# Mutating a nanobody against an archaeal SWIM-type domain-containing protein

The target was a SWIM-type domain-containing protein from Archaea: MTTEEFKRNKRKVFKRIKSEEELDESLEKSIIEAYGSRGKRAIEVVKSGRVRRDKKRWFVQGREKEYEIVESHCSCYDYVLNIATGKADVDMCYHALAKNIQELLDMQ

The starting nanobody, numbered sequentially along its chain, was: QLQLVESGGGLVQAGGSLRLSCTASGSADSYGWFRQGPGKEREFVAVISWDSGDTYYVDSVKGRFTISRDNAKNTLYLQMNSLKSEDTAVYYCAAIVMGRVEEIYWGKGTRVTVSS

Co-folded model of the target and the binder:
């Protein structure tokens, strides 16, 4: 997927999340189309209630650790090695993606 | 609570160099530099692992920027060479404290302006 294709898909996905009260099957498929396996895992995190907010701070429960998310930044291995370096074709690890989905759903 | 103080920002002409410093009030497991340009989201620049000394950079700064540390002074550095106008940003120091909950601590930032 090209950088411009990803940016278009991301914009459509997040626009829908802002306008909808929940993740329906169609929206979930769009998230997975844009983010691949990270999208699938982020949806699982959101649905299982593993995103929490403590005042202005956001945390996501991973497999063994909980990670603080600031904007789109995480400290996990995938973020540091693949996302932040630009090796991956997406802009968030699944922890950060889950937080950003949940944050928008909470604004409804 | 871990505190981070950045310094060394300023105005520099394109092609020039600048060295940023960040002093930490305590220990962390990894340290990094992030930046936020005008009208943009904060982006990753570089990270160094405290234990291994391994470094990672965003592609746009590879070969131009060098992250390093001085363990004795709890100080992180970012040497920025061959600066470009797109490097104009507020640069933030970040520290990652590992544990069951991994936390990220941020400095207040230091401004770097690259003029053409």
């Amino acid at each position: 997927m090209t950088t411009e294709e990803f940016k278009r898909n991301k914009r459509k996905v997040f626009k829908r999340i802002k306008s909808e009260e929940e993740l329906d099957e169609s929206l979930e498929k769009s998230i997975i189309e844009a983010y691949g396996s990270r999208g699938k895992r982020a949806i699982e995190v959101v649905k299982s209630g593993r995103v929490r907010r403590d005042k202005k701070r956001w945390f996501v429960q991973g497999r063994e650790k909980e990670y603080e998310i600031v904007e789109s930044h995480c400290s996990c291995y995938d973020y540091v090695l693949n996302i932040a370096t630009g090796k991956a074709d997406v802009d968030m690890c699944y922890h950060a993606l889950a937080k950003n989905i949940q944050e928008l759903l909470d604004m409804q | 609570q871990l505190q981070l103080v950045e310094s060394g920002g300023g105005l520099v002409q394109a092609g020039g160099s600048l060295r940023l410093s960040c002093t930490a009030s305590g220990s962390a497991d990894s340290y990094g530099w992030f930046r936020q340009g005008p009208g943009k989201e904060r982006e990753f620049v570089a990270v160094i692992s405290w234990d291994s000394g391994d470094t990672y950079y965003v592609d746009s700064v590879k070969g131009r920027f060098t992250i390093s540390r001085d363990n004795a002074k709890n100080t992180l550095y970012l040497q920025m060479n061959s600066l470009k106008s797109e490097d104009t940003a507020v640069y933030y120091c970040a520290a990652i404290v590992m544990g069951r909950v991994e936390e990220i601590y941020w400095g207040k930032g230091t401004r770097v302006t690259v003029s053409s």

Every structure and every effect on binding described here came from a model's predictions, not from measurements.

## Design 1: I104->V

The binder's I104, in CDR3, rested against target C74 and made a backbone hydrogen bond to E68. With valine there, the binder was predicted to grip more loosely than its parent, the starting nanobody. No reliable pose emerged, but the shorter side chain may have covered less of the target.

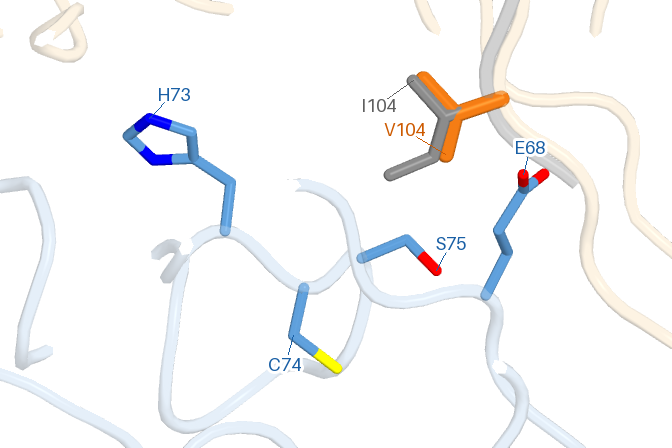
I104->V beside target E68, H73, C74 and S75, with the old side chain gray, the new one orange and target residues blue. These views use one predicted model apiece and draw its polar contacts as dashes; only those that persist from model to model count as bonds in the text.

## Design 2: I96->A

The binder's I96 leaned on S75 in a target loop. After I96->A, the computed affinity was far lower. The model could not place this variant with confidence; alanine probably left a gap where isoleucine had fitted.

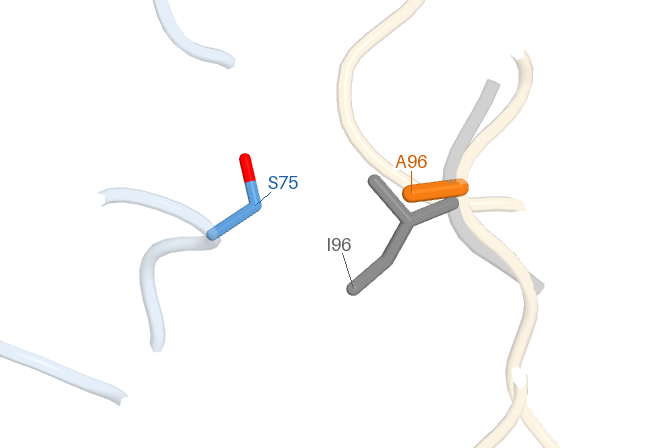
I96->A near target S75, overlaid on the parent's pose.

## Design 3: Y56->W and E102->I

The binder's Y56 touched target L81. Its E102 lay against target K65 and Y67, formed a salt bridge with K65, hydrogen-bonded to S75 and paired backbones with E66 and E68. With both mutations, predicted engagement was severely impaired. The pose was uncertain, and neither mutation could be blamed alone.

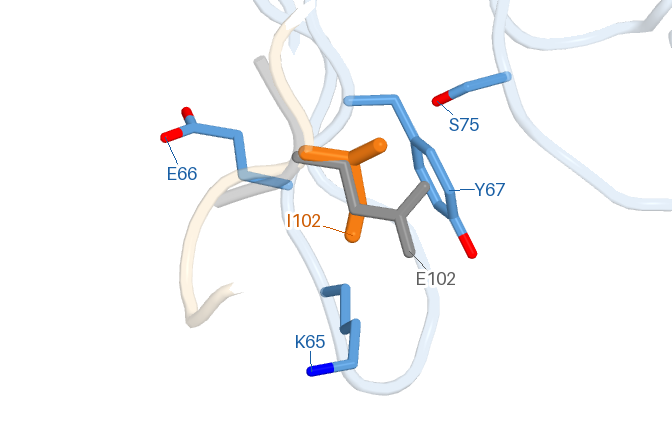
E102->I beside target K65, E66, Y67 and S75.

## Design 4: I104->F

Phenylalanine replaced the binder's I104, the neighbor of target E68 and C74. This design was expected to bind far more avidly, and it became the parent. F104 kept the backbone bond and the C74 contact while also reaching target V70 and H73. The broad ring probably buried more of this loop surface than isoleucine or valine could.

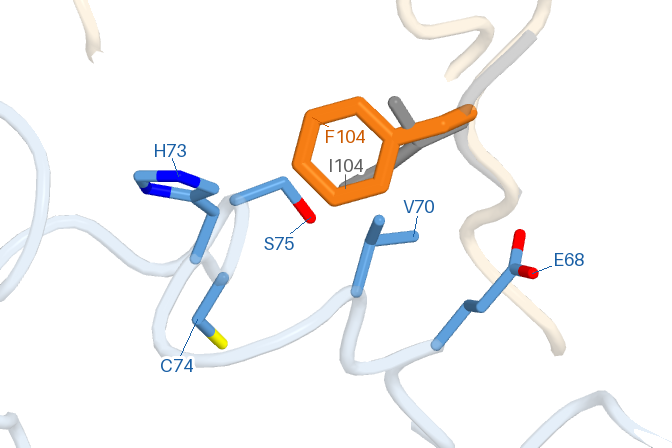
I104->F among target E68, V70, H73, C74 and S75.

## Design 5: I96->L

The binder's I96, against target S75, was exchanged for its isomer leucine. The modelled grip was looser than the parent's. L96 still touched S75, but the binder's F104 lost contact with target H73. Together with the alanine result, this suggested that both bulk and branching mattered here.

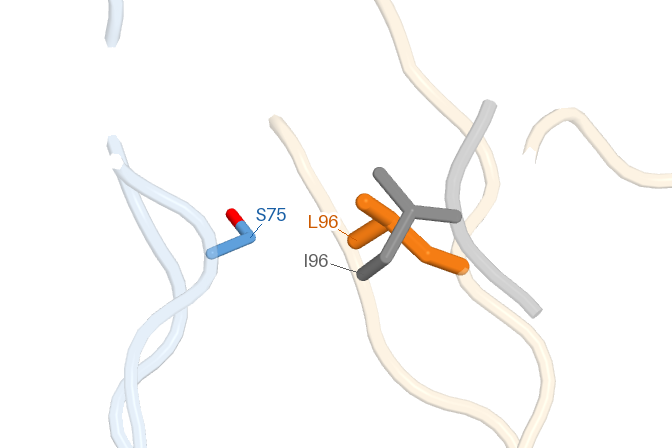
I96->L next to target S75.

## Design 6: E103->D

The binder's E103 formed a salt bridge with target R57 while sitting near the like-charged E68. After E103->D, predicted affinity fell sharply, and no dependable pose remained. Aspartate carries the same charge on a side chain one carbon shorter, so it may have struggled to reach R57.

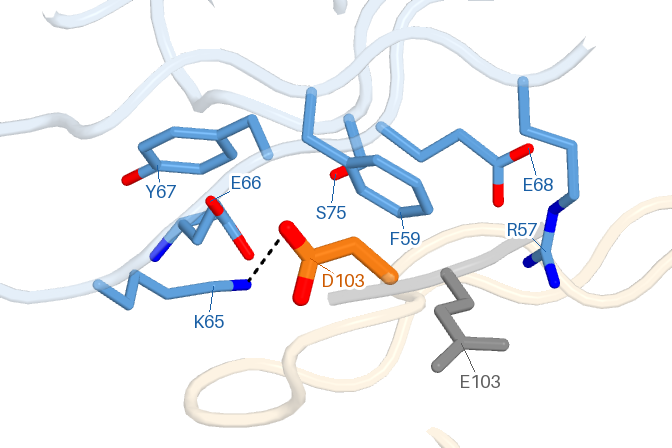
E103->D with nearby target residues, including R57, F59 and E68.

## Design 7: I96->H and F104->R

The binder's I96 met target S75, and its F104 covered V70, H73 and C74. With histidine and arginine in their places, computed engagement was badly impaired. The model settled on no clear pose. Polar groups may have been costly to bury at these sites, though their separate effects were unknown.

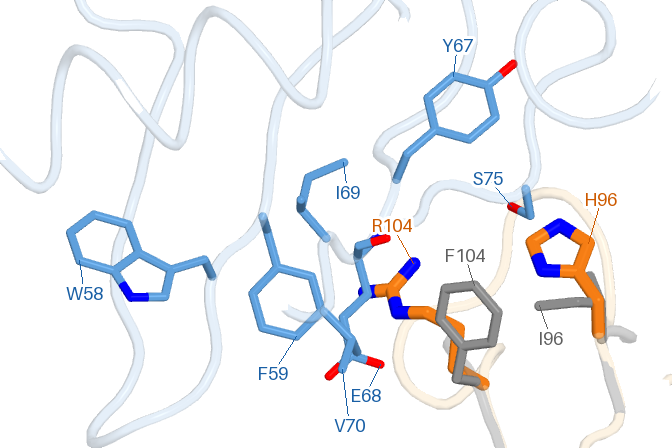
I96->H and F104->R overlaid on the parent's pose, near target residues including Y67, E68, V70 and S75.

## Design 8: M98->Y and E103->W

The binder's M98 only grazed target K65, whereas its E103 paired with R57. With aromatic residues at both positions, the binder was expected to bind much less avidly. Its placement was unreliable. Tryptophan cannot form the salt bridge, which offered one explanation, but the tyrosine could also have contributed.

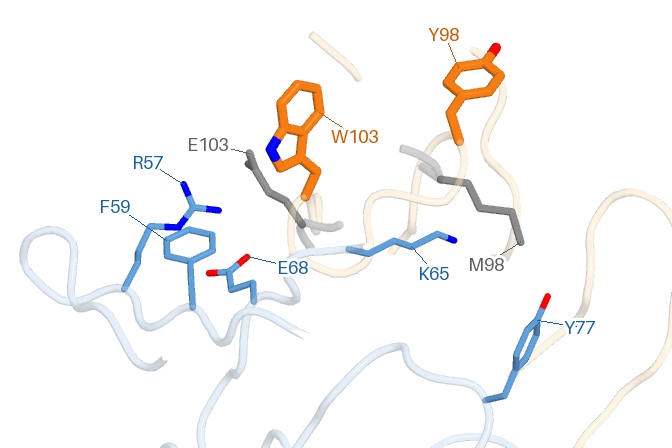
M98->Y and E103->W overlaid on the parent's pose, with target R57, F59, K65, E68 and Y77.

## Design 9: S49->F

The binder's S49, in CDR2, had no consistent contact with the target. Once it became phenylalanine, the predicted grip tightened, and this design took over as parent. F49 settled against V80 on a target helix. The ring apparently bridged a gap to a hydrophobic surface beyond serine's reach.

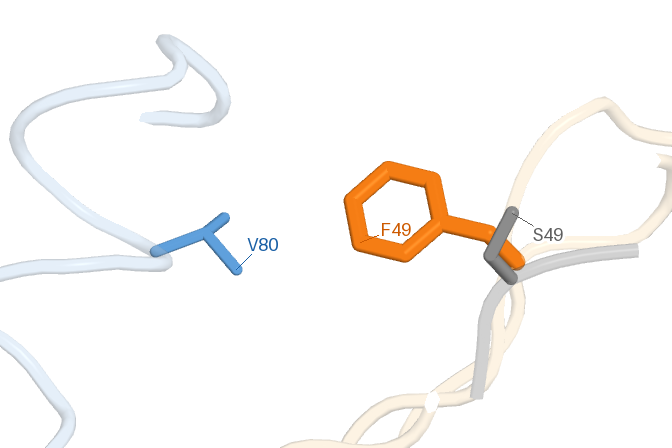
S49->F beside target V80.

## Design 10: V101->D and E102->G

The binder's V101 sat against target F59, while its E102 ran alongside K65 through E68 and bonded to S75. After both mutations, computed affinity was far lower, with no trustworthy pose. A charge beside F59 could have been unfavorable, and glycine's flexibility could have loosened the backbone pairing.

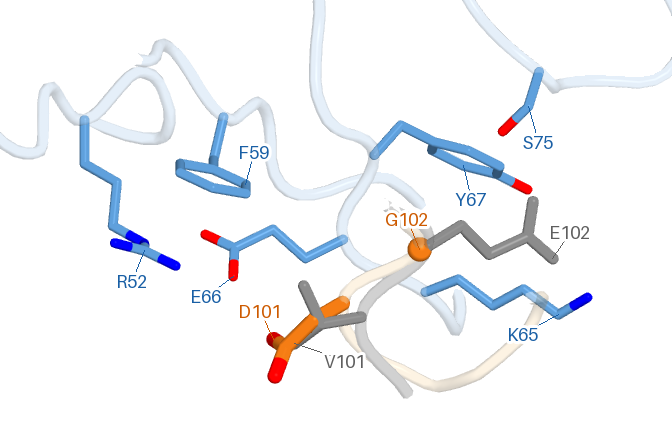
V101->D and E102->G overlaid on the parent's pose, near target residues including F59, K65, E66 and Y67.

## Design 11: F49->G

Glycine replaced the binder's F49, which had rested on target V80. Predicted engagement was greatly impaired. G49 made no lasting contact with the target, supporting the idea that this position needed a large side chain to reach the helix.

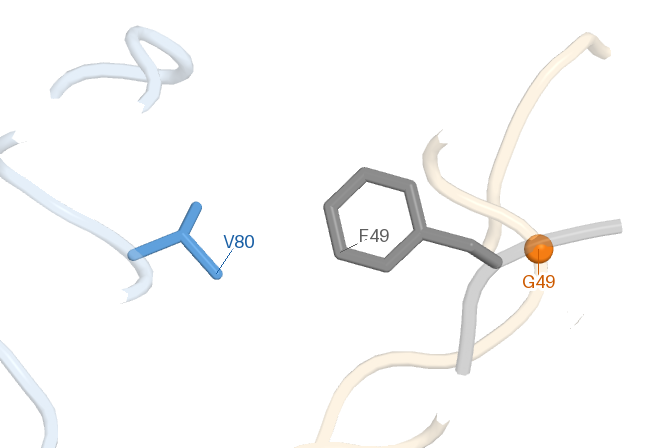
F49->G beside target V80.

## Design 12: V101->H

The binder's V101, in contact with target F59, became histidine. This design was expected to bind far less avidly than the parent. Its pose was unresolved, but a larger, more polar ring probably fitted poorly where compact valine had met F59.

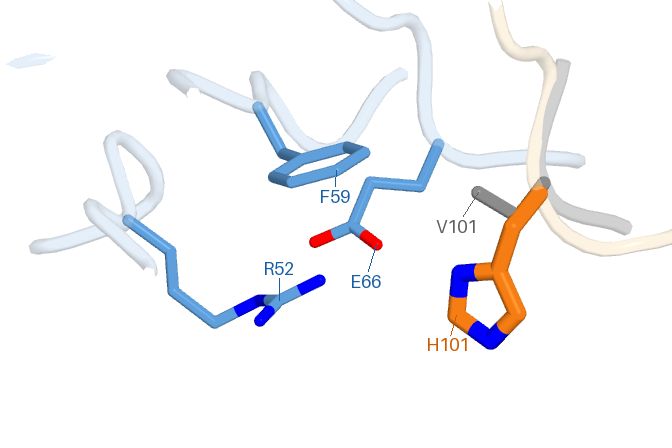
V101->H near target R52, F59 and E66.

## Design 13: F104->K

In the parent, the binder's F104 touched target E68, V70, H73 and C74. Once lysine replaced it, the modelled grip was much looser, and no convincing pose was found. Any attraction to the acidic E68 apparently could not make up for losing the ring's broad nonpolar surface.

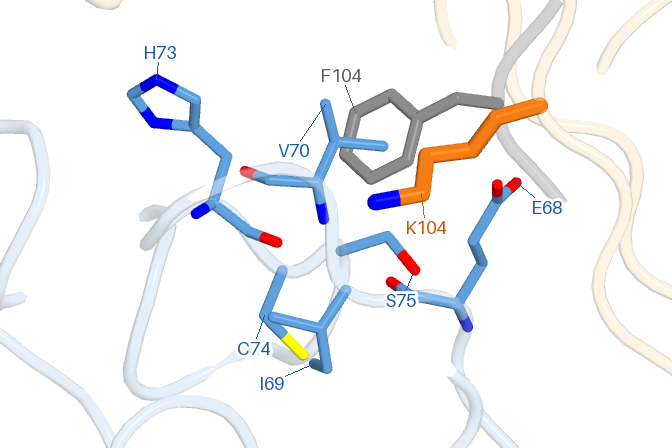
F104->K overlaid on the parent's pose, near target residues including E68, V70, H73 and C74.

## Design 14: F49->L and V101->S

The binder's F49 and V101 contacted target V80 and F59, respectively. After these mutations, predicted affinity dropped steeply. L49 had no stable contact with the target. S101 still touched F59 and hydrogen-bonded to target E66, but the binder's R100 lost its backbone bond to E66. Either the missing helix contact or the disturbed pairing could have outweighed the new bond.

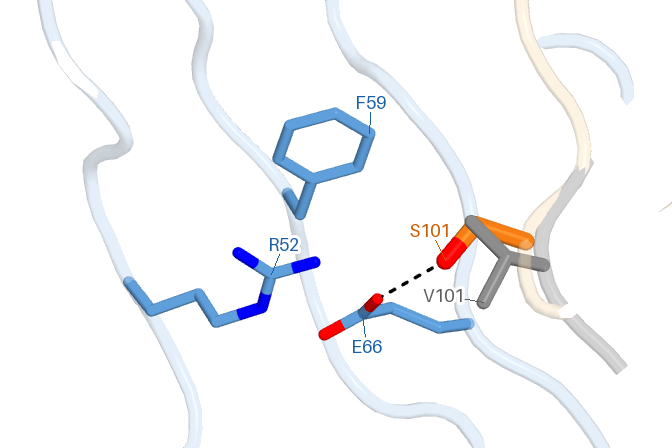
V101->S near target R52, F59 and E66.

## Design 15: Y56->M and E102->Y

The binder's Y56 now touched target V80, L81 and T85, and its E102 still formed the salt bridge with K65. With both replaced, computed engagement was impaired. M56 lost V80, while Y102 kept the backbone bonds but gave up the salt bridge. New contacts elsewhere, with target Y77 and Y79, apparently did not compensate.

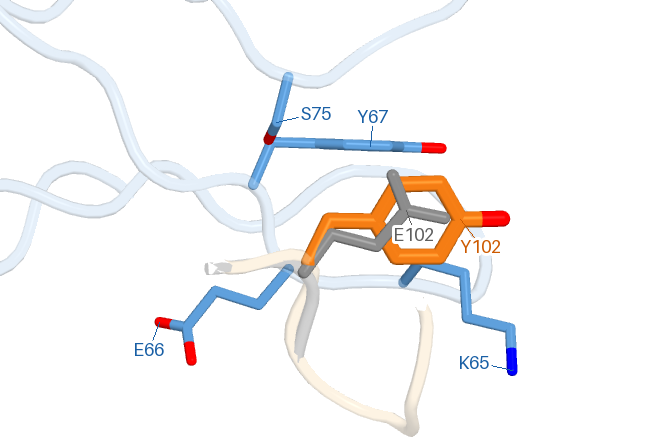
E102->Y beside target K65, E66, Y67 and S75.

## Design 16: V101->N

Asparagine replaced the binder's V101, next to target F59. The variant was expected to bind much less avidly, and the model could not position it reliably. Because asparagine is fairly close to valine in size, polarity or the loss of valine's branched shape seemed a likelier cause than crowding.

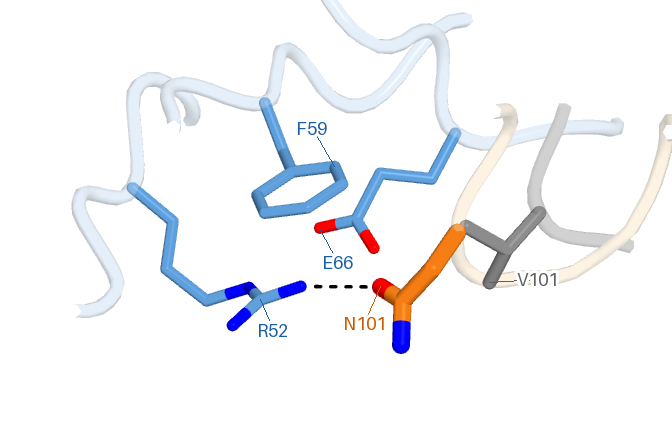
V101->N near target R52, F59 and E66.

## Design 17: F49->I and E102->I

The binder's F49 met target V80, and its E102 paired with the charge of K65. Once both became isoleucine, the predicted grip was far looser. I102 retained the backbone bonds without the salt bridge. I49 lost V80 and merely brushed target Y77, again suggesting that an aliphatic side chain could not stand in for the ring, although its effect was not isolated.

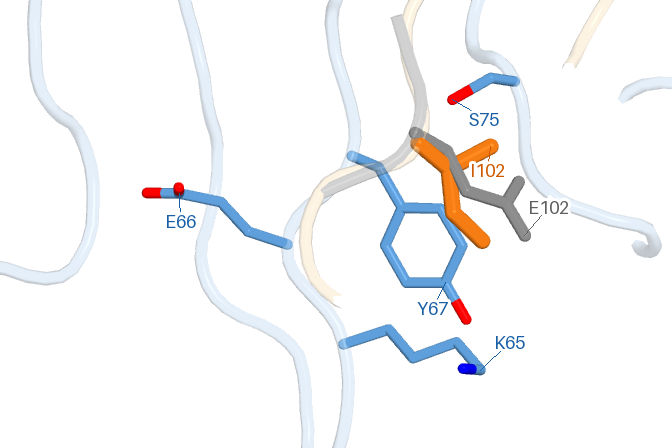
E102->I with target K65, E66, Y67 and S75.

## Design 18: S30->I and E102->A

The binder's S30, in CDR1, had no regular partner on the target, while its E102 contacted K65 through E68 and S75. After both mutations, computed affinity was higher, and both were kept. I30 reached target Y77. A102 lost the salt bridge but preserved the backbone pairing and the Y67 contact.

The binder's F49 also gained target Y77 and L81, and its V47 picked up V80 as Y56 let go of it. Fuller coverage of the helix plausibly explained the gain, but neither mutation was tested alone.

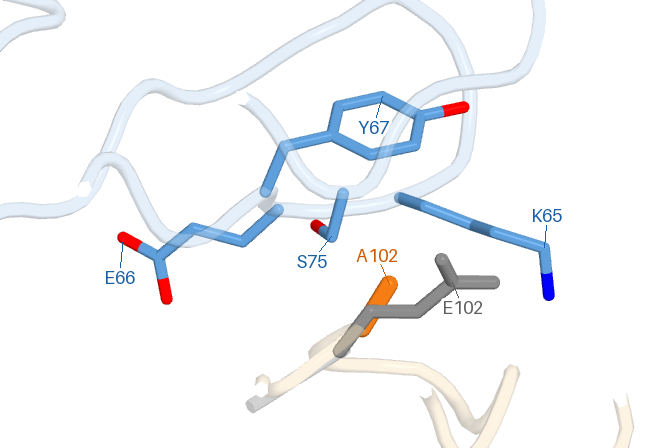
E102->A beside target K65, E66, Y67 and S75.

## S30->I, S49->F, E102->A and I104->F together

Design 18 ranked best in the series and was predicted to bind far better than the starting nanobody, with a confidently modelled interface.

Its sequence was: QLQLVESGGGLVQAGGSLRLSCTASGSADIYGWFRQGPGKEREFVAVIFWDSGDTYYVDSVKGRFTISRDNAKNTLYLQMNSLKSEDTAVYYCAAIVMGRVAEFYWGKGTRVTVSS

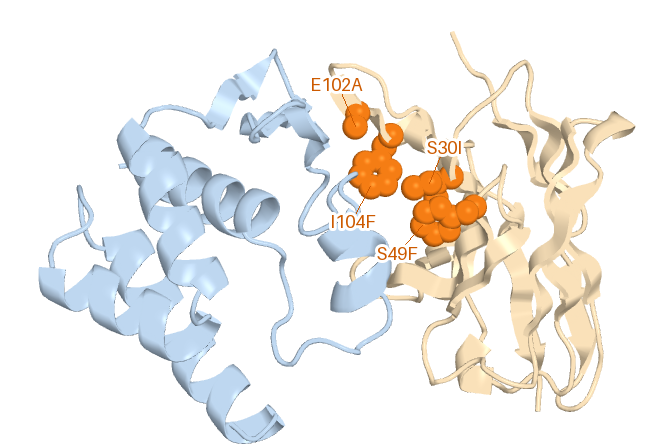
The whole final complex, with the target pale blue, the binder pale orange and the side chains that differ from the start shown as orange spheres.

## What this target wants from a binder

The predictions favored a CDR3 that paired its backbone with the target strand at E66 and E68, through binder positions 100 and 102. Alanine sufficed at 102, at least alongside I30, so the salt bridge to target K65 appeared dispensable in that setting.

Around that pairing, the model preferred an aromatic ring at binder position 104 over target V70, H73 and C74, and isoleucine at 96 against S75. It also favored compact, nonpolar valine at binder position 101 against target F59, and glutamate at 103, long enough to reach R57.

The target's helical patch of Y77, V80 and L81 was best served by hydrophobic side chains, with phenylalanine at binder position 49 joined by I30, V47 and Y56. The binder's F34, R42, F44 and W106 also touched target loops, but were never varied.

The predictions argued against shortening the binder's side chains at 96, 103 or 104, putting polar or charged residues at 101 or 104, and giving up the ring at 49. Even conservative swaps such as I96->L and E103->D lowered predicted binding, so shape and reach appeared to matter along with chemical class.